# Editing a minibinder against an SCP-2 family protein

Our target was an SCP-2 sterol transfer family protein from a Hyphomicrobiaceae bacterium. Its site comprised two largely helical stretches, one rich in methionine and isoleucine, the other mixing nonpolar and charged residues.

The target sequence: MVVDLFSKEWMVRFQNEWNNEPELARDLAHIKFNSNIAYGFKGEPDPRGIIQVVKGKVTSAVDYDAELCDWEINWDLRAEPEDWQSWFKNPPGMIAVGMAYTSGKLVFKQGDYAAMIKDPRIAGPFVKSFSVMARVWM

The starting binder, 80 residues long: NSASSTSAETRPAVAEMRFFYELAKETVTEDYAEEWKEFAEEAFREVVEMVDDDELIEILEEELEEVAAELEEIERRRRR

Folding the sequences together gives this model.
């Protein structure tokens, strides 16, 4: 119904929605959060899209190309397309995200899930980002 | 697929909530006690939507109160 998931256009729209969400950009700015976060599908060698977060705000958003992108990937999140779509229809909270991780529906190809959930200042915004992605998908 | 009044998500949701309680108790520090408390309360509100067994909800709420009390004590120590 909208642009393809994790395409360049989708990633730029995601950047805009992220930067306009206080529970994401503002909260992560409080802790000066910096990270490069990639998104994609299970079973593919590369992610489909990547964002660069600097002090809580997304400063770059692109479709991923291993030959052109020299960014370190700090987080690489993979799921089946239908699982992404399901979460966009009914955005998960912390419990549902944890269940998705435990069941293998949400895979951290890069990044340490356990380390993330041990810091609620990061875990909260992480969970919120699924609601933000849902706004882009629609 | 379960035909009972219990949600198919009940057992996984309860297990995840209890794992979260243990994680909070294991990792909380003076600096993050309030954040953990807020996070646990939000997680509990989510679990209430997934669990359709009132007795289990009451048990989980009692466990939340115990965790919250421990976190509040850590926060009081920080203010000294």

Nothing was tested at the bench; every structure and binding outcome came from computation.

The binder met the site mainly through its second and third helices. Each variant was made from, and compared with, the best so far, which I will call the working design.

## Trp36→Val and Val47→Leu

We began on the binder's third helix, where Trp36 lay against target Lys118 and Pro120, and Val47 against target Ile95. With both edits introduced, the predicted verdict was severe impairment. No reliable complex emerged. Losing the broad indole ring may have hurt, though leucine could also have crowded its neighbors.

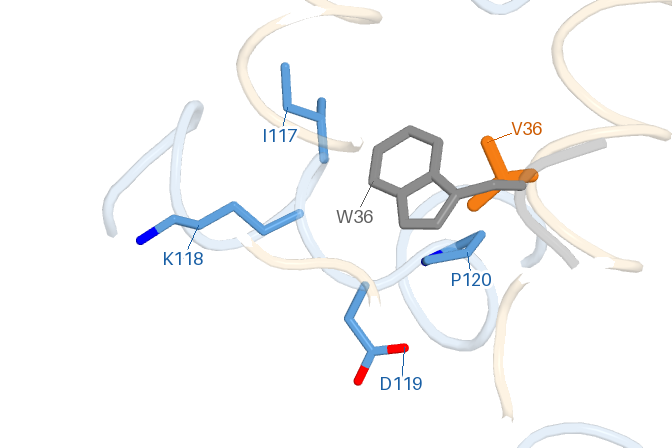
Trp36→Val near target Lys118 and Pro120, with the old side chain gray, the new one orange and target residues blue. Dashes in these pictures mark polar contacts in a single prediction; only those that persist from model to model count as bonds in the text.

## Glu16→Ala and Ala43→Val

Binder Glu16 touched target Ile95, Gly98 and Met99, while Ala43 also met Ile95. This variant's predicted affinity came out behind the working design's. Its placement was uncertain; lost reach at 16 or added bulk at 43 could have been responsible.

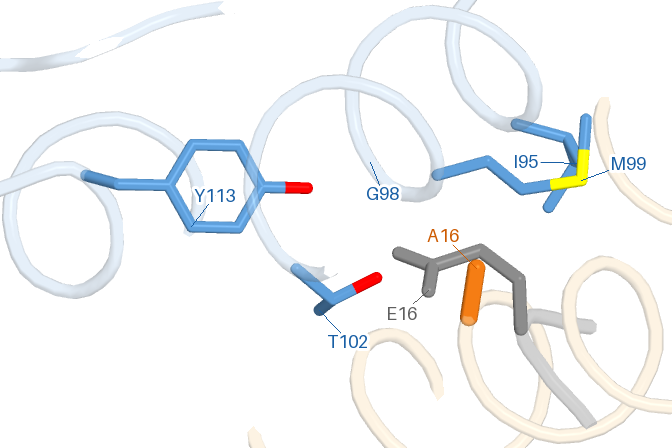
Glu16→Ala near target Ile95, Gly98 and Met99.

## Met17→Ser

Met17, on the binder's second helix, rested on target Ile95. With serine there, modelled engagement waned. The binder found no dependable position, perhaps because a short, polar side chain covers isoleucine poorly.

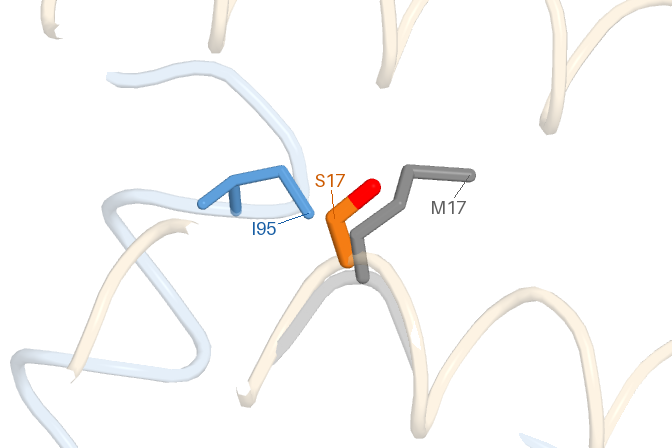
Met17→Ser beside target Ile95.

## Pro12→Arg and Glu16→Asp

Binder Pro12 and Glu16 both contacted target Met99, with Glu16 also reaching Ile95 and Gly98. Once edited, the binder was expected to bind far worse. No trustworthy arrangement appeared. Aspartate's shorter reach and arginine's bulk and charge were both plausible causes.

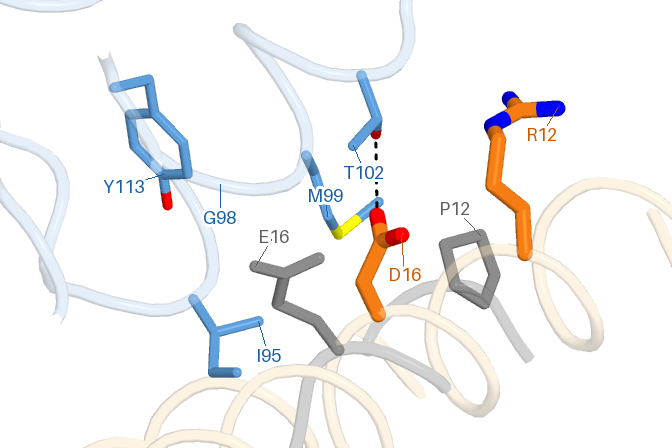
Pro12→Arg and Glu16→Asp near target Ile95, Gly98 and Met99.

## Glu16→Tyr and Leu23→Pro

This variant changed Glu16, on that same patch, along with binder Leu23, which lay against target Ile117 and Lys118. The computed verdict was a large impairment. The complex was poorly defined. Proline tends to disrupt helices, so tyrosine could not be judged separately.

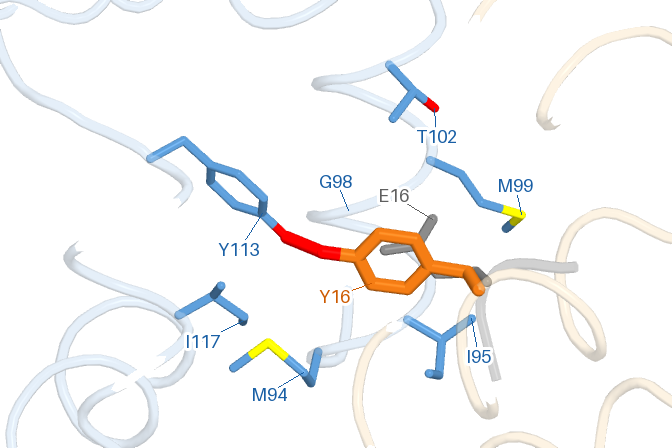
Glu16→Tyr near target Ile95, Gly98 and Met99.

## Tyr32→Gln and Glu46→Lys

On the binder's third helix, Tyr32 leaned on and hydrogen-bonded to target Arg121. Glu46 touched target Gly93 and Ile95 and hydrogen-bonded to the backbone from Gly93 through Ala96. Predicted affinity came out far behind, with no credible docking. That backbone begins a helix, where exposed NH groups welcome negative charge, so lysine was a plausible culprit, though it was not tested alone.

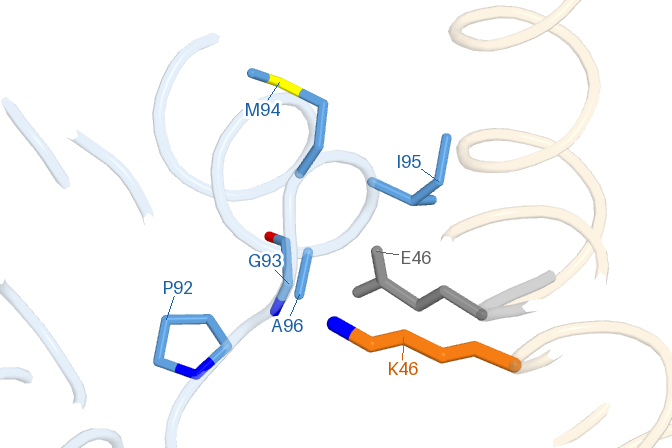
Glu46→Lys, laid onto the earlier design's pose, near target Gly93 through Ala96.

## Tyr32→Trp and Glu46→Asp

Here the same Arg121 and backbone partners on the target faced a larger ring and a shorter acid. Modelled engagement waned sharply, and the binder's location became unclear. Aspartate may have fallen short of the backbone, or tryptophan may have fitted badly.

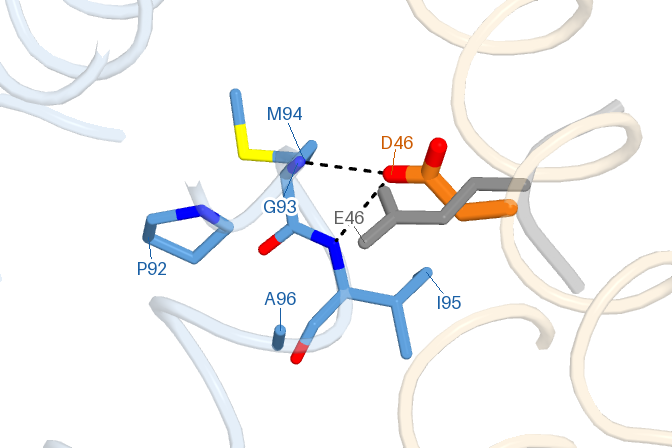
Tyr32→Trp was paired with Glu46→Asp, shown here near target Gly93 through Ala96.

## Phe39→Ala

Binder Phe39 bridged both stretches of the site, touching target Met94, Pro120, Ala123 and Gly124. With alanine, the binder was predicted to bind much worse. It had no settled placement; a methyl group probably left this nonpolar space unfilled.

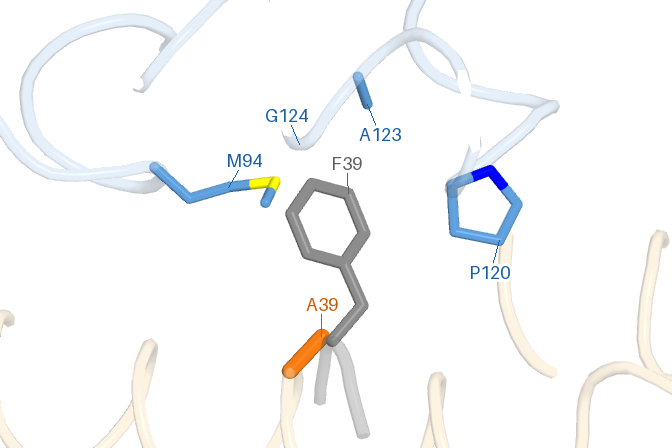
Phe39→Ala near target Met94, Pro120, Ala123 and Gly124.

## Tyr32→Leu

This edit changed only binder Tyr32, the hydrogen-bonding partner of target Arg121. The predicted verdict was improvement, and the variant became the working design. Leucine nestled against target Pro120 and Arg121, suggesting that nonpolar fit mattered more than the hydrogen bond. The gain came even though binder Met17 and Met50 lost their target contacts.

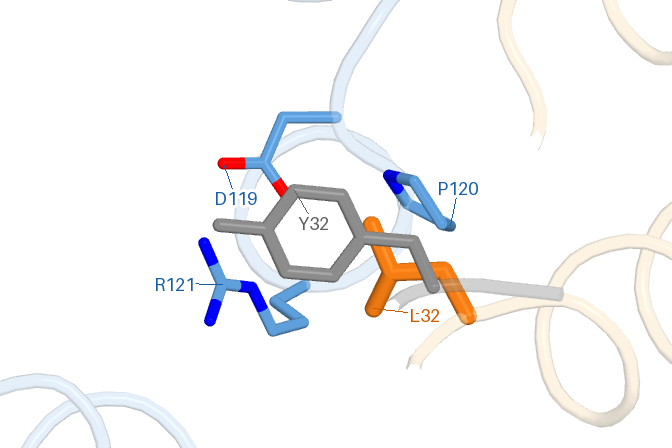
Tyr32→Leu near target Pro120 and Arg121.

## Glu46→Gln

Binder Glu46, bonded to the target backbone from Gly93 through Ala96, became its neutral counterpart. Computed affinity came out behind. Glutamine retained hydrogen bonds only to Met94 and Ile95, although binder Met50 regained target Ile95 and Ala96. An amide, uncharged and with one accepting oxygen, probably capped the helix less completely.

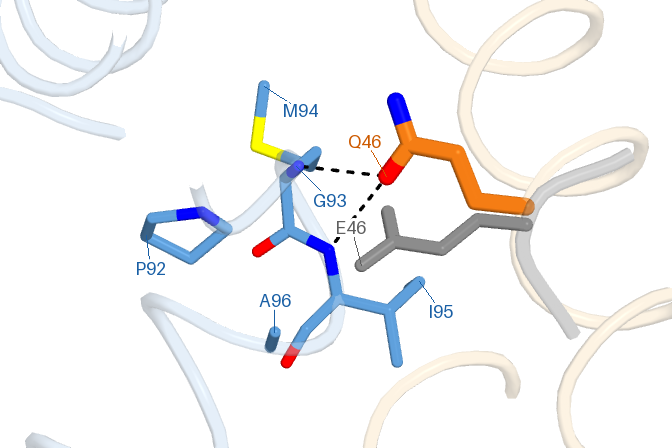
Glu46→Gln near target Gly93 through Ala96.

## Asp31→Glu

Asp31, on the binder's third helix, had no persistent contact with the target. With glutamate, predicted engagement intensified, and we carried the edit forward. Glu31 also stayed clear of the target, but binder Met17 and Met50 now touched target Ile95, and Glu35 met target Arg121. Any effect seemed indirect, perhaps reflecting glutamate's greater preference for helices.

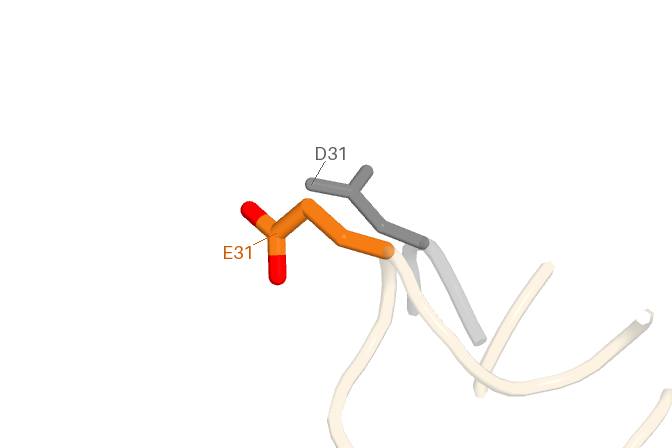
Asp31→Glu, with no target residue close enough to be drawn.

## Glu46→Arg

Next, the binder's acid at the target's Gly93–Ala96 backbone became a base. The binder was expected to bind far worse, and could not be placed reliably. Arginine donates hydrogen bonds where this backbone apparently needed an acceptor.

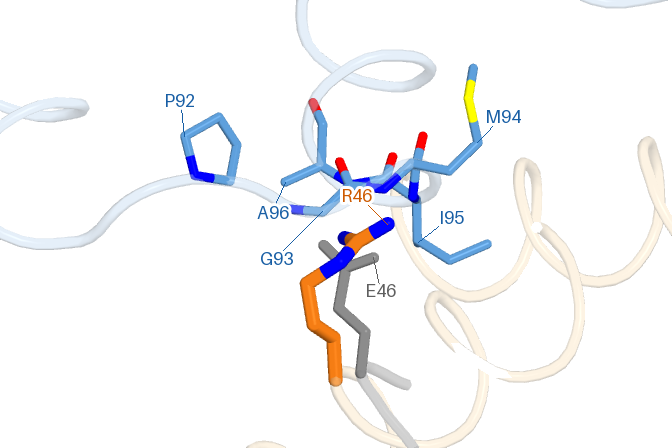
Glu46→Arg, laid onto the earlier design's pose, near target Gly93 through Ala96.

## Glu46→Phe

Binder Glu46 also touched the nonpolar target Ile95, and this edit offered an aromatic ring there. The modelled verdict was heavy impairment. No convincing complex formed, presumably because the ring left the backbone NH groups without a partner.

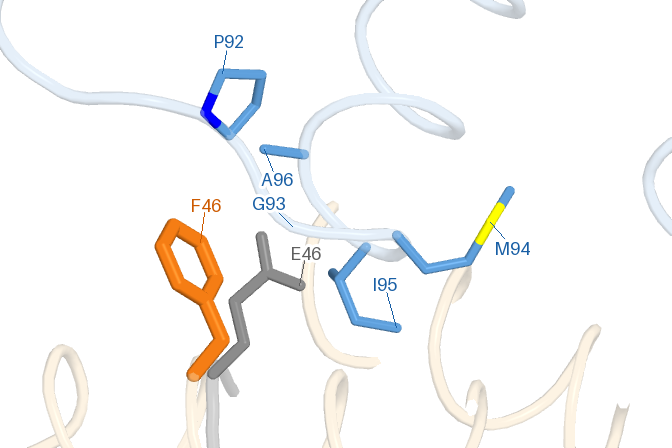
Glu46→Phe, laid onto the earlier design's pose, near target Gly93 through Ala96.

## Glu9→Lys and Phe39→Tyr

Glu9, in a binder loop, touched target Met99, while Phe39 sat among target Met94, Pro120, Ala123 and Gly124. Predicted affinity came out far behind. Lys9 made no lasting contact, Tyr39 kept only Met94, and binder Glu35 lost target Arg121. The added hydroxyl may have been unwelcome in a snug nonpolar space, but the charge reversal could have contributed.

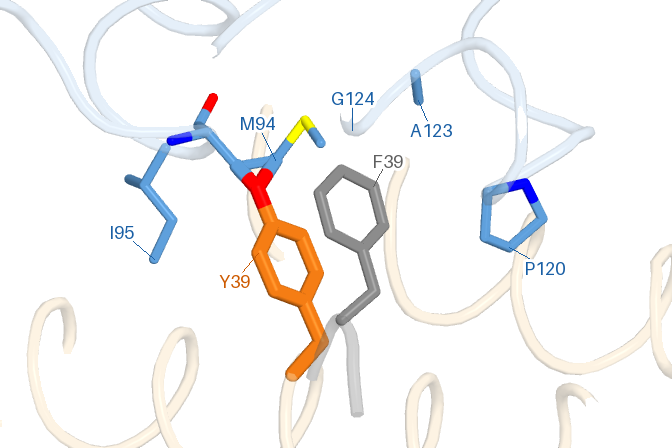
Phe39→Tyr near target Met94, Pro120, Ala123 and Gly124.

## Glu46→Leu

Leucine replaced the binder's glutamate beside target Gly93 through Ala96. Computed engagement waned steeply, leaving the binding geometry unresolved. Although closer to glutamate in size, leucine likewise had no way to accept the backbone's hydrogen bonds.

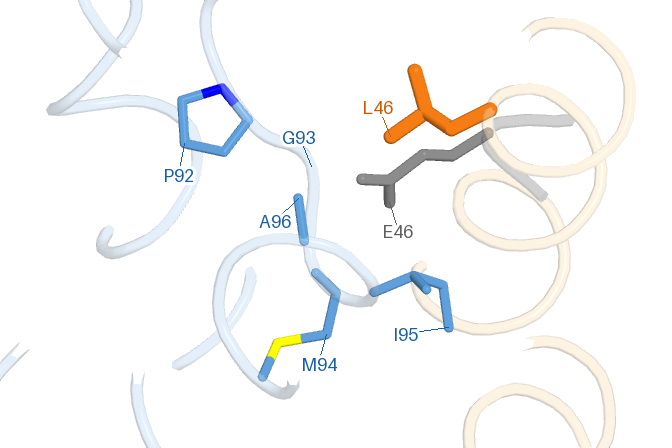
Glu46→Leu, laid onto the earlier design's pose, near target Gly93 through Ala96.

## Phe39→Met

The binder's ring between target Met94 and Pro120 gave way to a flexible nonpolar chain. The binder was predicted to bind far worse, with no well-defined orientation. Hydrophobicity alone seemed insufficient; the ring's flat, rigid shape probably mattered.

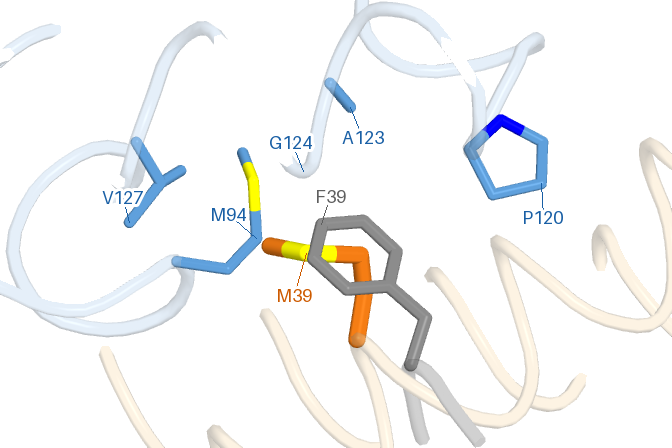
Phe39→Met, laid onto the earlier design's pose, near target Met94, Pro120, Ala123 and Gly124.

## Leu32→Phe

In the working design, binder Leu32 now rested on target Arg121 alone. With phenylalanine introduced, the predicted verdict was a large impairment. The ring touched both Pro120 and Arg121, so the contacts did not explain the loss. As with tyrosine, an aromatic shape may have fitted less comfortably than leucine.

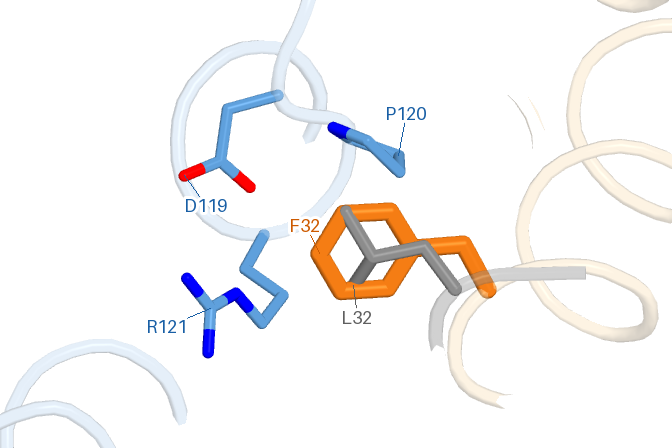
Leu32→Phe near target Pro120 and Arg121.

## Ala13→Val and Thr27→His

On the binder's second helix, Ala13 only grazed target Ile95 and Met99, and Thr27 touched target Lys118. Predicted affinity came out ahead, and both edits were kept. Val13 settled against Met99, while His27 retained Lys118. Fuller nonpolar packing at 13 was a plausible reason, but neither edit was tested alone.

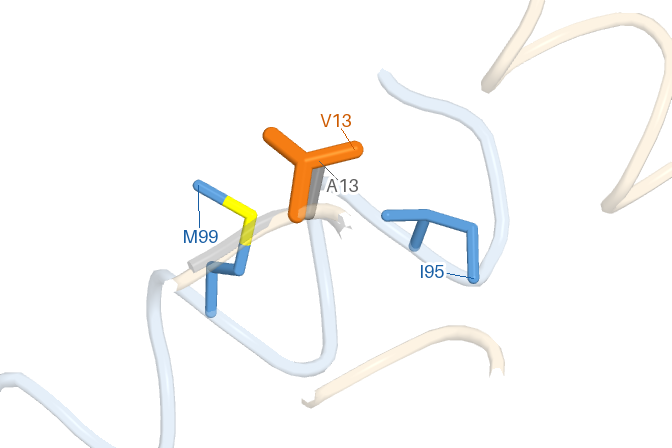
Ala13→Val near target Ile95 and Met99.

## The resulting design

That variant was the overall best, carrying Ala13→Val, Thr27→His, Asp31→Glu and Tyr32→Leu. It had a confidently modelled interface and was predicted to bind far better than the starting binder.

Its sequence: NSASSTSAETRPVVAEMRFFYELAKEHVTEELAEEWKEFAEEAFREVVEMVDDDELIEILEEELEEVAAELEEIERRRRR

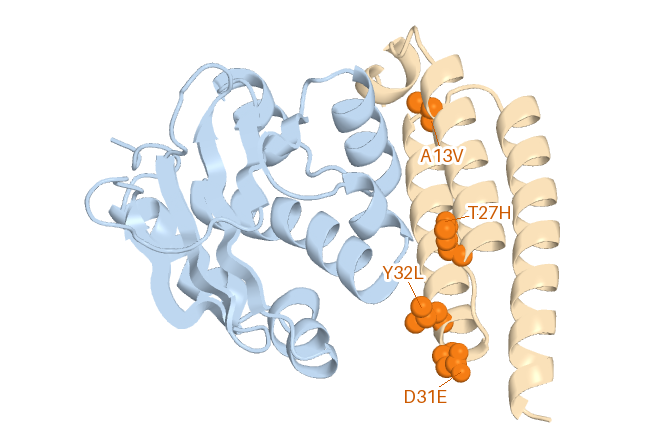
The final complex, with the target pale blue, the binder pale orange and side chains that differ from the start as orange spheres.

## What this target wanted from a binder

The predictions most clearly favored two binder anchors. One was glutamate at 46, offering a carboxylate to the target backbone from Gly93 through Ala96. Glutamine was a poorer substitute, and arginine, phenylalanine and leucine were much poorer. The other was phenylalanine at 39, filling the space among target Met94, Pro120, Ala123 and Gly124, where neither alanine nor methionine sufficed.

Around these, the favored design supplied mostly nonpolar cover. Binder Met17, Ala43, Val47 and Met50 surrounded target Ile95, while Val13 and Glu16 met target Met99. Binder Phe19 and Leu23 covered target Ile117, Phe20 touched target Met94, and Trp36 spanned target Lys118 and Pro120. Beside target Arg121, the predictions preferred leucine at 32 to either tyrosine or phenylalanine. They also favored glutamate at 31, outside the contact surface, and Val13 with His27 as a pair.

The predictions argued for avoiding loss of the acid at 46, loss of the ring at 39 and a small polar residue at 17. Shrinking Trp36, replacing Glu16, putting tyrosine at 39 and inserting proline into a helix also warranted caution, though each was seen only alongside another edit.